# Shaping a nanobody interface against ribosomal protein uS9

The target is small ribosomal subunit protein uS9: MSDYIIKVGKRKTAIARAIIRKGSGKFLINGYPIELYPIEILREKMLEPIRILGDRSKEIDIDVNVHGGGNTGQADATRTAMAKAIIEYFKDSDLEAEIRAYDRSMLVNDVRRKMPKKPMGYGARAKRQKSYR

The starting binder is a nanobody (VHH): DVQLVESGGGLVQPGGSLRLSCAASGRTSSIFAMGWFRQAPGKEREFIGAIRLSNGNLYYALSEKGRFTISRDNSKNTLYLQMNSLRPEDTAVYYCAAISLDRRGREISIYWGQGTLVTVSS

The predicted pose of the binder on its target:
């Protein structure tokens, strides 16, 4: 029984394909374990979906093939591909909500750098139109 | 660049032991980690284990814990794989790999050796 799912993450010119299947907690990037990735900030970024998933990460393997772009783009694309793969594999709406609460850009190929939708309380008050009309 | 040469492969009986070597040459100061992989005929390449050179930390695939041991000779830029209690299913081409990071910390490269064949058979 071939039970695997493929998801794609993109960041500018970087493209990552994540293959997720039942497994024992192996997470690879271009053939080597993500834990051996030399740039700590990027390594931790790529592992974020796994850390959110928690103990269930031991039930799956994820193999990521990524190319194009630079290291930061590849790490972002990889993180997105992994997050999408985990969500599709487990089909768990609470998991998806937790990922979005952590960082919505994890699920979007076109990363938004806009200000938060709810800037400090003044934005909300301004939006409510403290109408001095 | 980095060159890797594996050696020590061969024919061994089930239950036997074998020690593989991987000699690194070239720009070895850029190497961040070295590790071992294997590929049996008709199968995908499988990660065995690796060592981070800066601190000596070891990382093994769970399934290989206990039978395979990774070590290195710092003075010779040589990585070893000691394989004990060998089984016919360990028959594969064994590859050494190195992950390098350039001086600026920007470019990550992975280098592979040519592989050495290990056959476990009576």
């Amino acid at each position: 029984m071939s039970d695997y799912i493929i998801k794609v993450g993109k960041r500018k010119t970087a493209i990552a394909r994540a293959i997720i299947r039942k497994g024992s907690g192996k997470f690879l990037i271009n053939g080597y374990p993500i834990e051996l990735y030399p740039i700590e900030i990027l390594r931790e970024k790529m592992l974020e979906p796994i850390r959110i998933l928690g103990d269930r990460s031991k039930e799956i393997d994820i193999d990521v093939n990524v190319h194009g772009g630079g290291n930061t783009g590849q790490a972002d694309a990889t993180r997105t591909a992994m997050a999408k793969a985990i969500i599709e594999y487990f089909k768990d709406s609470d998991l998806e909500a937790e990922i979005r609460a952590y960082d919505r850009s994890m699920l979007v190929n076109d990363v938004r750098r806009k200000m938060p939708k709810k800037p400090m309380g003044y934005g909300a008050r301004a939006k409510r139109q403290k109408s001095y009309r | 660049d980095v060159q890797l040469v594996e050696s020590g492969g061969g024919l061994v009986q089930p239950g036997g032991s074998l020690r593989l070597s991987c000699a690194a040459s070239g720009r070895t100061s850029s190497i961040f980690a070295m590790g071992w992989f294997r590929q049996a005929p008709g199968k995908e390449r499988e990660f065995i284990g690796a060592i981070r050179l800066s601190n000596g930390n070891l990382y093994y695939a769970l399934s290989e814990k206990g039978r395979f041991t990774i070590s290195r000779d710092n003075s010779k830029n040589t990585l070893y794989l000691q394989m004990n209690s060998l089984r016919p299913e360990d028959t594969a081409v064994y590859y050494c790999a190195a992950i390098s990071l350039d001086r600026r910390g920007r470019e990550i490269s992975i280098y592979w050796g040519q592989g050495t064949l290990v056959t476990v058979s009576s």

The site centres on target residues Tyr32 to Ile39, a stretch of loop and helix. Tyr32, Pro33, Leu36, Tyr37, Pro38 and Ile39 offer a largely nonpolar surface, with the target's polar Arg21, Glu35, Arg43 and Asn71 nearby. Numbering runs sequentially along each chain and follows no antibody scheme.

In the starting binder, Ile99, Leu101, Ile108 and Ile110 of the CDR3 loop cover much of this surface, and Arg106 makes a backbone hydrogen bond to target Asn71. Phe32 of CDR1 rests on target Pro38. In CDR2, Ala50 meets target Leu36 and Arg52 lies near target Arg43. The framework contributes Phe47, against target Pro33 and Leu36, and Glu44, in a salt bridge with target Arg21.

All structures and outcomes here come from computation, and none has been measured in an experiment. Each mutant is built on the working design, the best sequence so far, and is compared with it.

## CDR2 near target Arg43

Changing binder arginine 52 to aspartate lowers the predicted affinity. Arg52 sits close to another positive charge, target Arg43, so an acidic replacement could in principle turn repulsion into attraction. Yet the mutant cannot be placed reliably on the target, and no new contacts are available to explain the result. The starting sequence remains the working design.

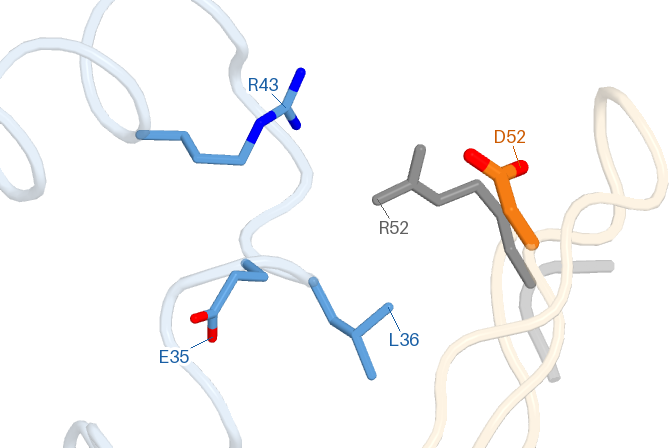
Binder arginine 52 to aspartate, with the old side chain in gray, the new one in orange, and target Glu35, Leu36 and Arg43 in blue. Throughout, dashed lines are the polar contacts of just the one model drawn; the description keeps to bonds found in a majority of the models.

## The loops around target Pro38 and Leu36

In CDR3, glutamate 107 to alanine together with isoleucine 108 to glutamine comes out behind in the prediction. Glu107 only grazes target Asn71, whereas Ile108 lies against target Tyr37, Pro38 and Ile39. The mutant has no dependable binding geometry. A polar amide plausibly suits that nonpolar patch poorly, but either mutation could be responsible.

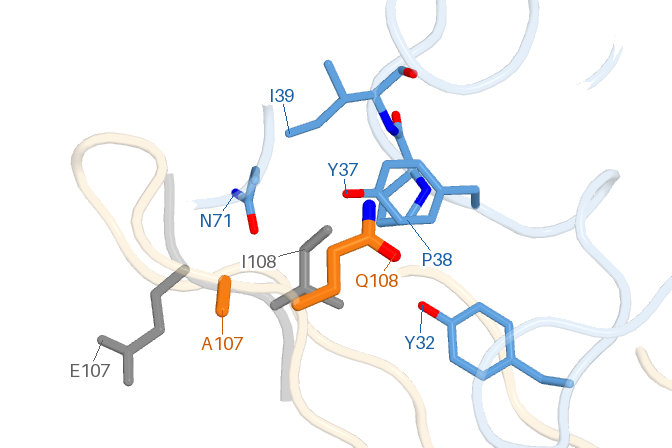
Binder isoleucine 108 to glutamine and glutamate 107 to alanine, laid onto the earlier pose beside target Tyr37, Pro38, Ile39 and Asn71.

Binder glutamate 107 to proline, made alone, also ranks lower. Little direct contact is at stake, only the light touch on target Asn71, yet the position of the mutant on the target becomes uncertain. Proline restricts the backbone and removes an amide hydrogen, so it may disturb the shape of CDR3.

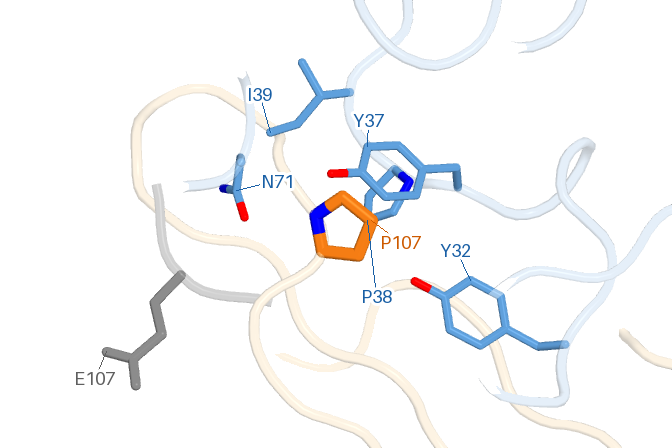
Binder glutamate 107 to proline, superimposed on the earlier pose near target Tyr37, Pro38, Ile39 and Asn71.

In CDR1, phenylalanine 32 to leucine is expected to hurt. The original ring lies on target Pro38, a common pairing because proline fits well against an aromatic face. With leucine, no trustworthy complex emerges. It may fit this spot less well, although no modelled contacts show how.

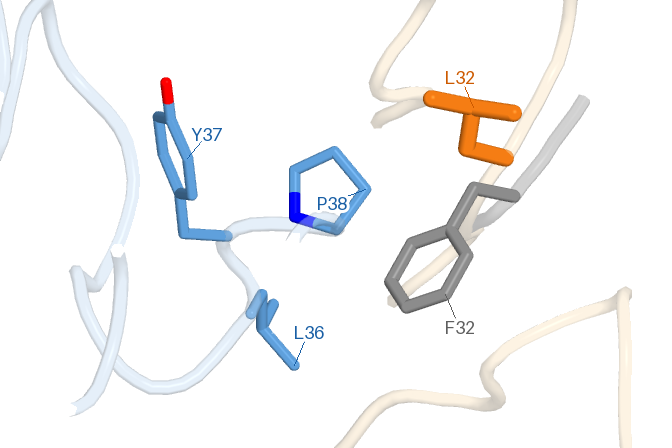
Binder phenylalanine 32 to leucine, with target Leu36, Tyr37 and Pro38.

A mutant combining binder alanine 50 to methionine, arginine 106 to leucine and isoleucine 108 to tryptophan ranks about level with the working design. Met50 meets target Leu36 as alanine does. Trp108 retains target Tyr37, Pro38 and Ile39 and also reaches target Tyr32. Leu106 lacks the backbone hydrogen bond to target Asn71, only brushing that residue and Ile39. Meanwhile, target Leu36 gains binder Phe32 as a partner and loses binder Phe47. Larger nonpolar side chains seem to be tolerated, perhaps with gains offsetting losses, and these mutations are not carried forward.

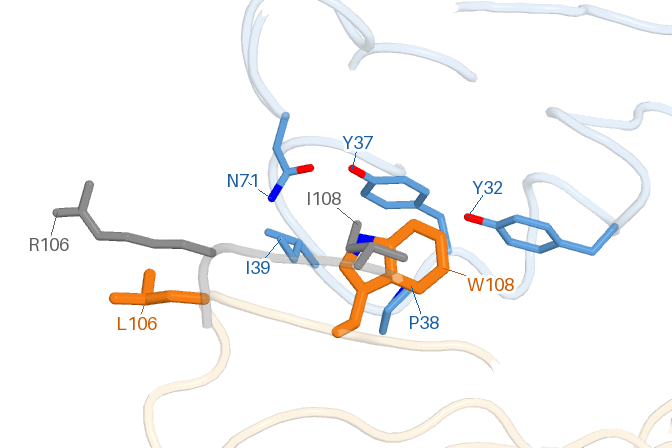
Binder isoleucine 108 to tryptophan and arginine 106 to leucine, beside target Tyr32, Tyr37, Pro38, Ile39 and Asn71.

With binder arginine 52 to asparagine, leucine 101 to phenylalanine and arginine 106 to glutamine, the modelled interface deteriorates. These mutations alter the residue near target Arg43, the one covering target Pro38 and Ile39, and the one bonded to target Asn71. The prediction settles on no convincing arrangement, so the loss cannot be traced to any one of them.

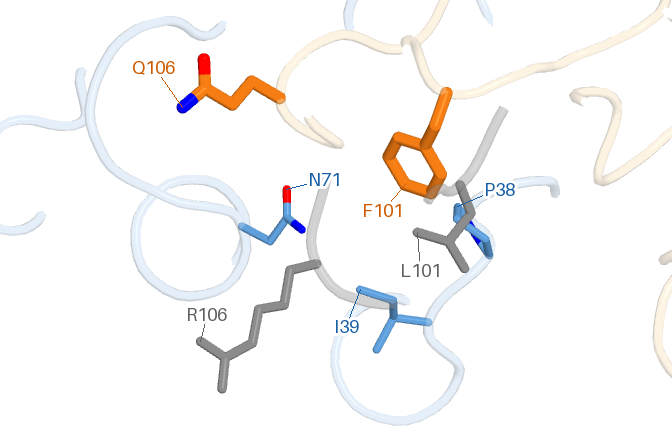
Binder leucine 101 to phenylalanine and arginine 106 to glutamine, with target Pro38, Ile39 and Asn71.

Binder arginine 52 to tryptophan comes out behind in the prediction. It removes the like charge near target Arg43, but as with aspartate, the binder's placement is unreliable. Removing that charge is evidently not enough, and the bulky indole ring may be hard to accommodate.

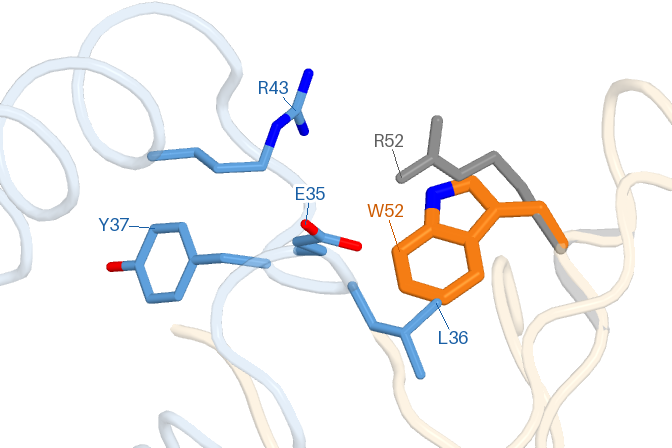
Binder arginine 52 to tryptophan, overlaid on the earlier pose with target Glu35, Leu36, Tyr37 and Arg43.

Pairing binder arginine 106 to threonine with isoleucine 108 to asparagine gives a lower predicted affinity. The original residues supply the bond to target Asn71 and the cover over target Tyr37, Pro38 and Ile39, while the mutant yields no well-defined complex. This echoes the glutamine result and suggests that position 108 prefers a nonpolar side chain, though neither amide is tested alone.

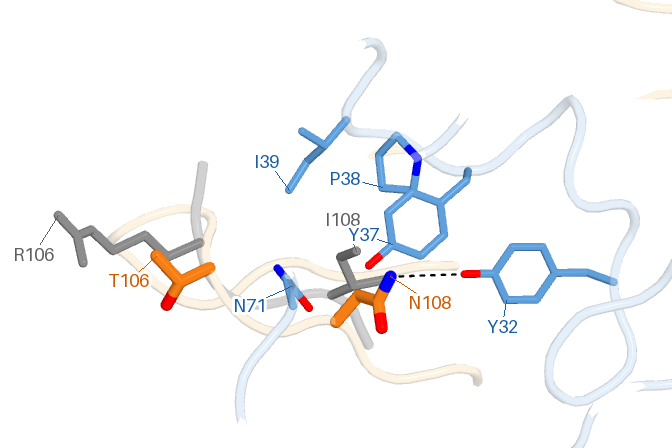
Binder isoleucine 108 to asparagine and arginine 106 to threonine, near target Tyr37, Pro38, Ile39 and Asn71.

## CDR3 against target Tyr32

Binder isoleucine 110 to leucine ranks higher. Both isomers lie against target Tyr32, and in the mutant, binder Phe32 also reaches target Leu36. Leucine branches one carbon farther from the backbone, which may let it fit the tyrosine ring better and subtly shift the binder. Leu110 enters the working design.

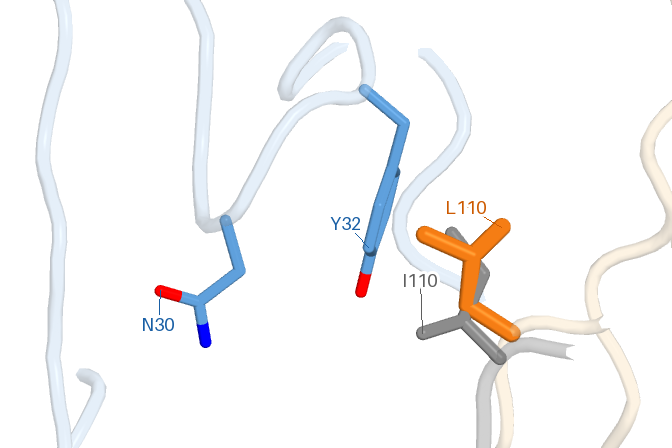
Binder isoleucine 110 to leucine, with target Asn30 and Tyr32.

## CDR1 and the neighbouring loops

When binder phenylalanine 32 to glutamate is combined with glycine 105 to aspartate and arginine 106 to leucine, the modelled interface improves. Glu32 keeps contact with target Pro38 but gives up Leu36. Gly105 skims target Ile39, whereas Asp105 has no consistent partner. Leu106 here preserves the hydrogen bond to target Asn71, which uses the backbone and so need not depend on arginine. Binder Ala50 and Ile99 both pick up contact with target Leu36 relative to the preceding design.

The local contacts do not readily explain the gain, and no single mutation can take the credit. All three are carried forward.

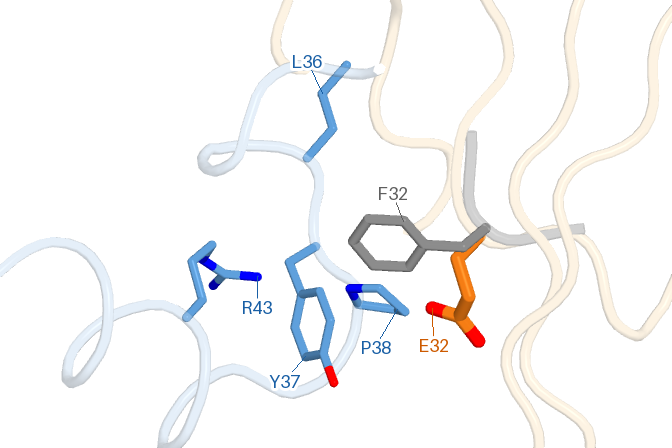
Binder phenylalanine 32 to glutamate, beside target Leu36, Tyr37, Pro38 and Arg43.

Binder glutamate 32 to tyrosine with arginine 52 to isoleucine comes out ahead in the prediction. Tyrosine keeps the contact with target Pro38 and makes it aromatic again. Arg52, which by this stage donates a hydrogen bond to the backbone of target Glu35, still lies near target Arg43. Ile52 exchanges both that bond and the like-charge pairing for nonpolar contact with target Leu36.

A compact hydrophobic residue may suit this position in a way that aspartate and tryptophan do not, although those were tested in a different background and the tyrosine may account for some or all of the gain. Both mutations join the working design.

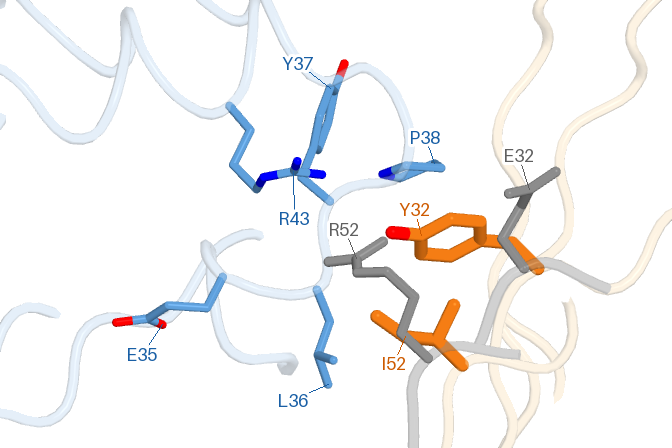
Binder arginine 52 to isoleucine and glutamate 32 to tyrosine, with target Glu35, Leu36, Pro38 and Arg43.

## CDR3 and its neighbours along target Tyr32 to Ile39

Binder aspartate 102 to asparagine leaves the predicted affinity essentially unchanged. Neither side chain holds a lasting contact with the target, which is consistent with the charge mattering little here. The working design keeps Asp102.

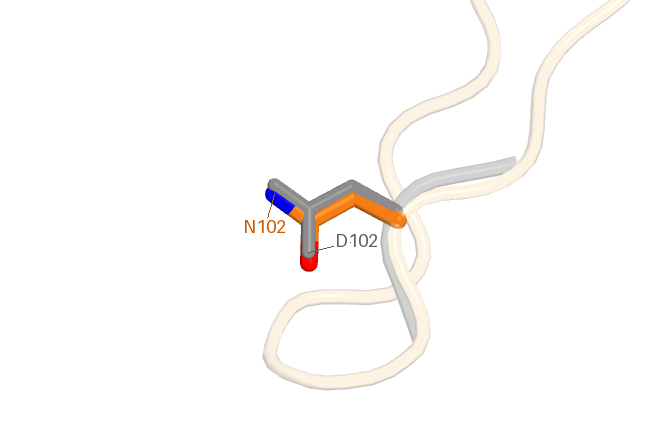
Binder aspartate 102 to asparagine, with no target residue near enough to draw.

Binder isoleucine 108 to leucine ranks far lower. Leu108 still meets target Tyr37 and Pro38 but loses Ile39, and binder Ala50 parts from target Leu36. Because the two side chains match in size and are similarly hydrophobic, shape is the likely cause. The same exchange that is favored at position 110 is costly here, and Ile108 stays.

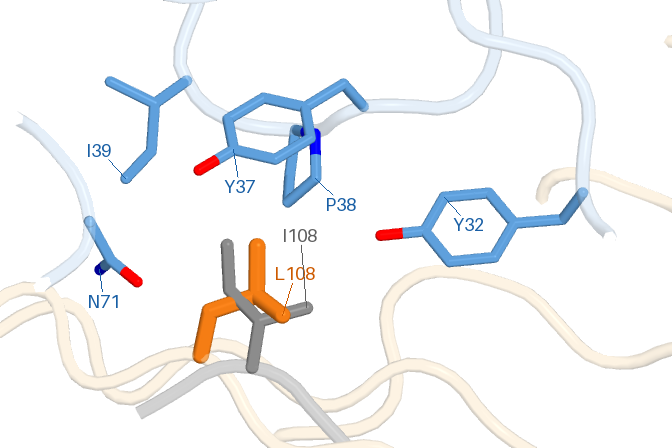
Binder isoleucine 108 to leucine, against target Tyr37, Pro38 and Ile39.

The combination of binder tyrosine 32 to phenylalanine, leucine 101 to isoleucine and leucine 110 to aspartate is expected to hurt greatly. Phe32 adds target Leu36 to its contact with Pro38, and Ile101 retains target Pro38 and Ile39. Asp110 stays against target Tyr32 and even forms a hydrogen bond to it. The contacts alone therefore do not explain the drop. One possibility is that stripping water from a carboxylate costs more than the new bond returns.

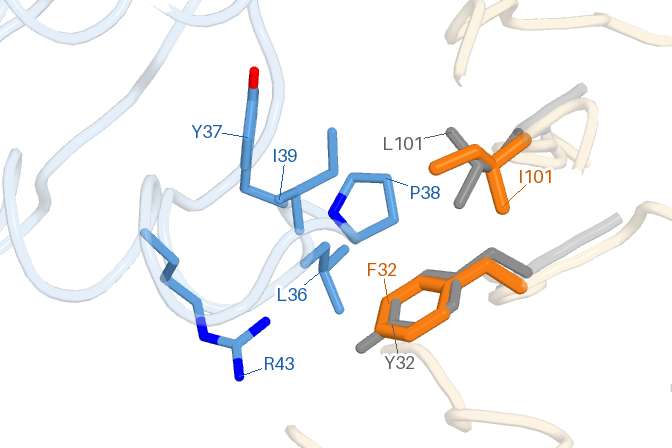
Binder tyrosine 32 to phenylalanine and leucine 101 to isoleucine, with target Leu36, Pro38 and Ile39.

With binder tyrosine 32 to phenylalanine, serine 100 to glycine and leucine 110 to aspartate, the modelled interface again deteriorates sharply. Phe32 touches target Leu36 and Pro38, and position 100 has no stable target contact before or after. This time Asp110 loses target Tyr32 altogether. Aspartate is a plausible culprit in both mutants, but they also share the loss of the hydroxyl at binder position 32, and glycine may loosen the loop in this one. Neither mutant is kept.

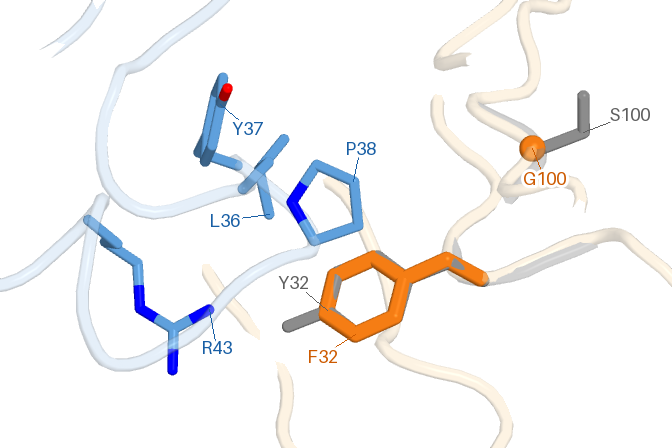
Binder tyrosine 32 to phenylalanine and serine 100 to glycine, with the old binder laid onto the new pose near target Leu36, Tyr37 and Pro38.

Binder isoleucine 52 to methionine plus isoleucine 108 to leucine falls far behind in the prediction. Ile52 ordinarily meets target Leu36, and Ile108 spans target Tyr37 to Ile39, but the mutant cannot be positioned with any certainty. Since Leu108 alone causes a large predicted loss, this result says little about methionine.

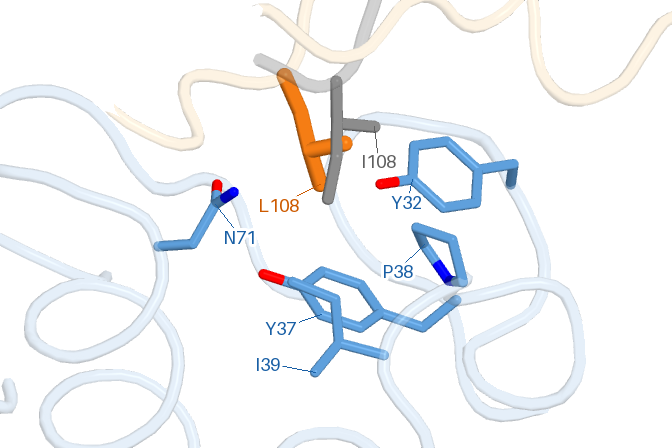
Binder isoleucine 108 to leucine in the double mutant, beside target Tyr37, Pro38 and Ile39.

Changing binder isoleucine 99 to valine and isoleucine 108 to valine lowers the predicted affinity. Val99 keeps target Tyr32 and Pro38, Val108 keeps target Tyr37, Pro38 and Ile39, and binder Tyr32 gains target Leu36. No partner is lost, but each valine is one carbon smaller, so the same surface may be filled less snugly. Both isoleucines are retained.

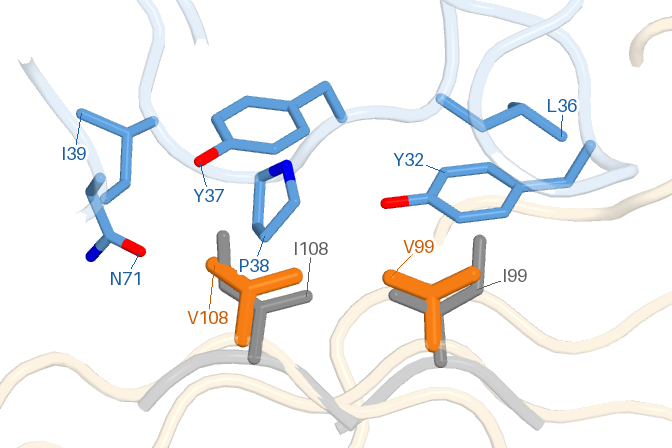
Binder isoleucines 99 and 108 to valine, with target Tyr32, Leu36, Tyr37, Pro38 and Ile39.

## The whole interface

The best design of the series is: DVQLVESGGGLVQPGGSLRLSCAASGRTSSIYAMGWFRQAPGKEREFIGAIILSNGNLYYALSEKGRFTISRDNSKNTLYLQMNSLRPEDTAVYYCAAISLDRRDLEISLYWGQGTLVTVSS

It ranks far above the start and has a confidently predicted interface. It differs by phenylalanine 32 to tyrosine, arginine 52 to isoleucine, glycine 105 to aspartate, arginine 106 to leucine and isoleucine 110 to leucine.

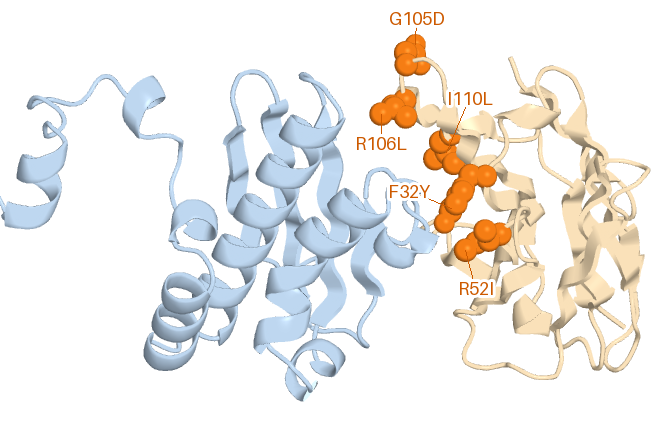
The final complex, with the target in pale blue, the binder in pale orange and the side chains that differ from the start as orange spheres.

The predictions favor a closely fitted nonpolar surface over target Tyr32 to Ile39. CDR3 supplies much of it, with Ile108 across target Tyr37, Pro38 and Ile39, Leu110 on target Tyr32, and Ile99 and Leu101 around target Pro38. The clearest preferences, each shown by a single mutation, are isoleucine over leucine at binder position 108 and leucine over isoleucine at 110.

Around this core, the favored binder sets Tyr32 on target Pro38 and Ile52 on target Leu36, two choices supported only as a pair. Binder Phe47, Ala50 and Tyr59 also surround target Leu36, framework Phe37 meets target Tyr32, and Leu106 holds the backbone hydrogen bond to target Asn71.

In the starting background, the predictions disfavor aspartate or tryptophan at binder position 52, leucine at 32 and proline at 107. Combined mutants add more tentative warnings against polar amides at 108, aspartate at 110, and shortening both 99 and 108 to valine. Above all, the predictions favor hydrophobic side chains whose size and branching match each spot on the target.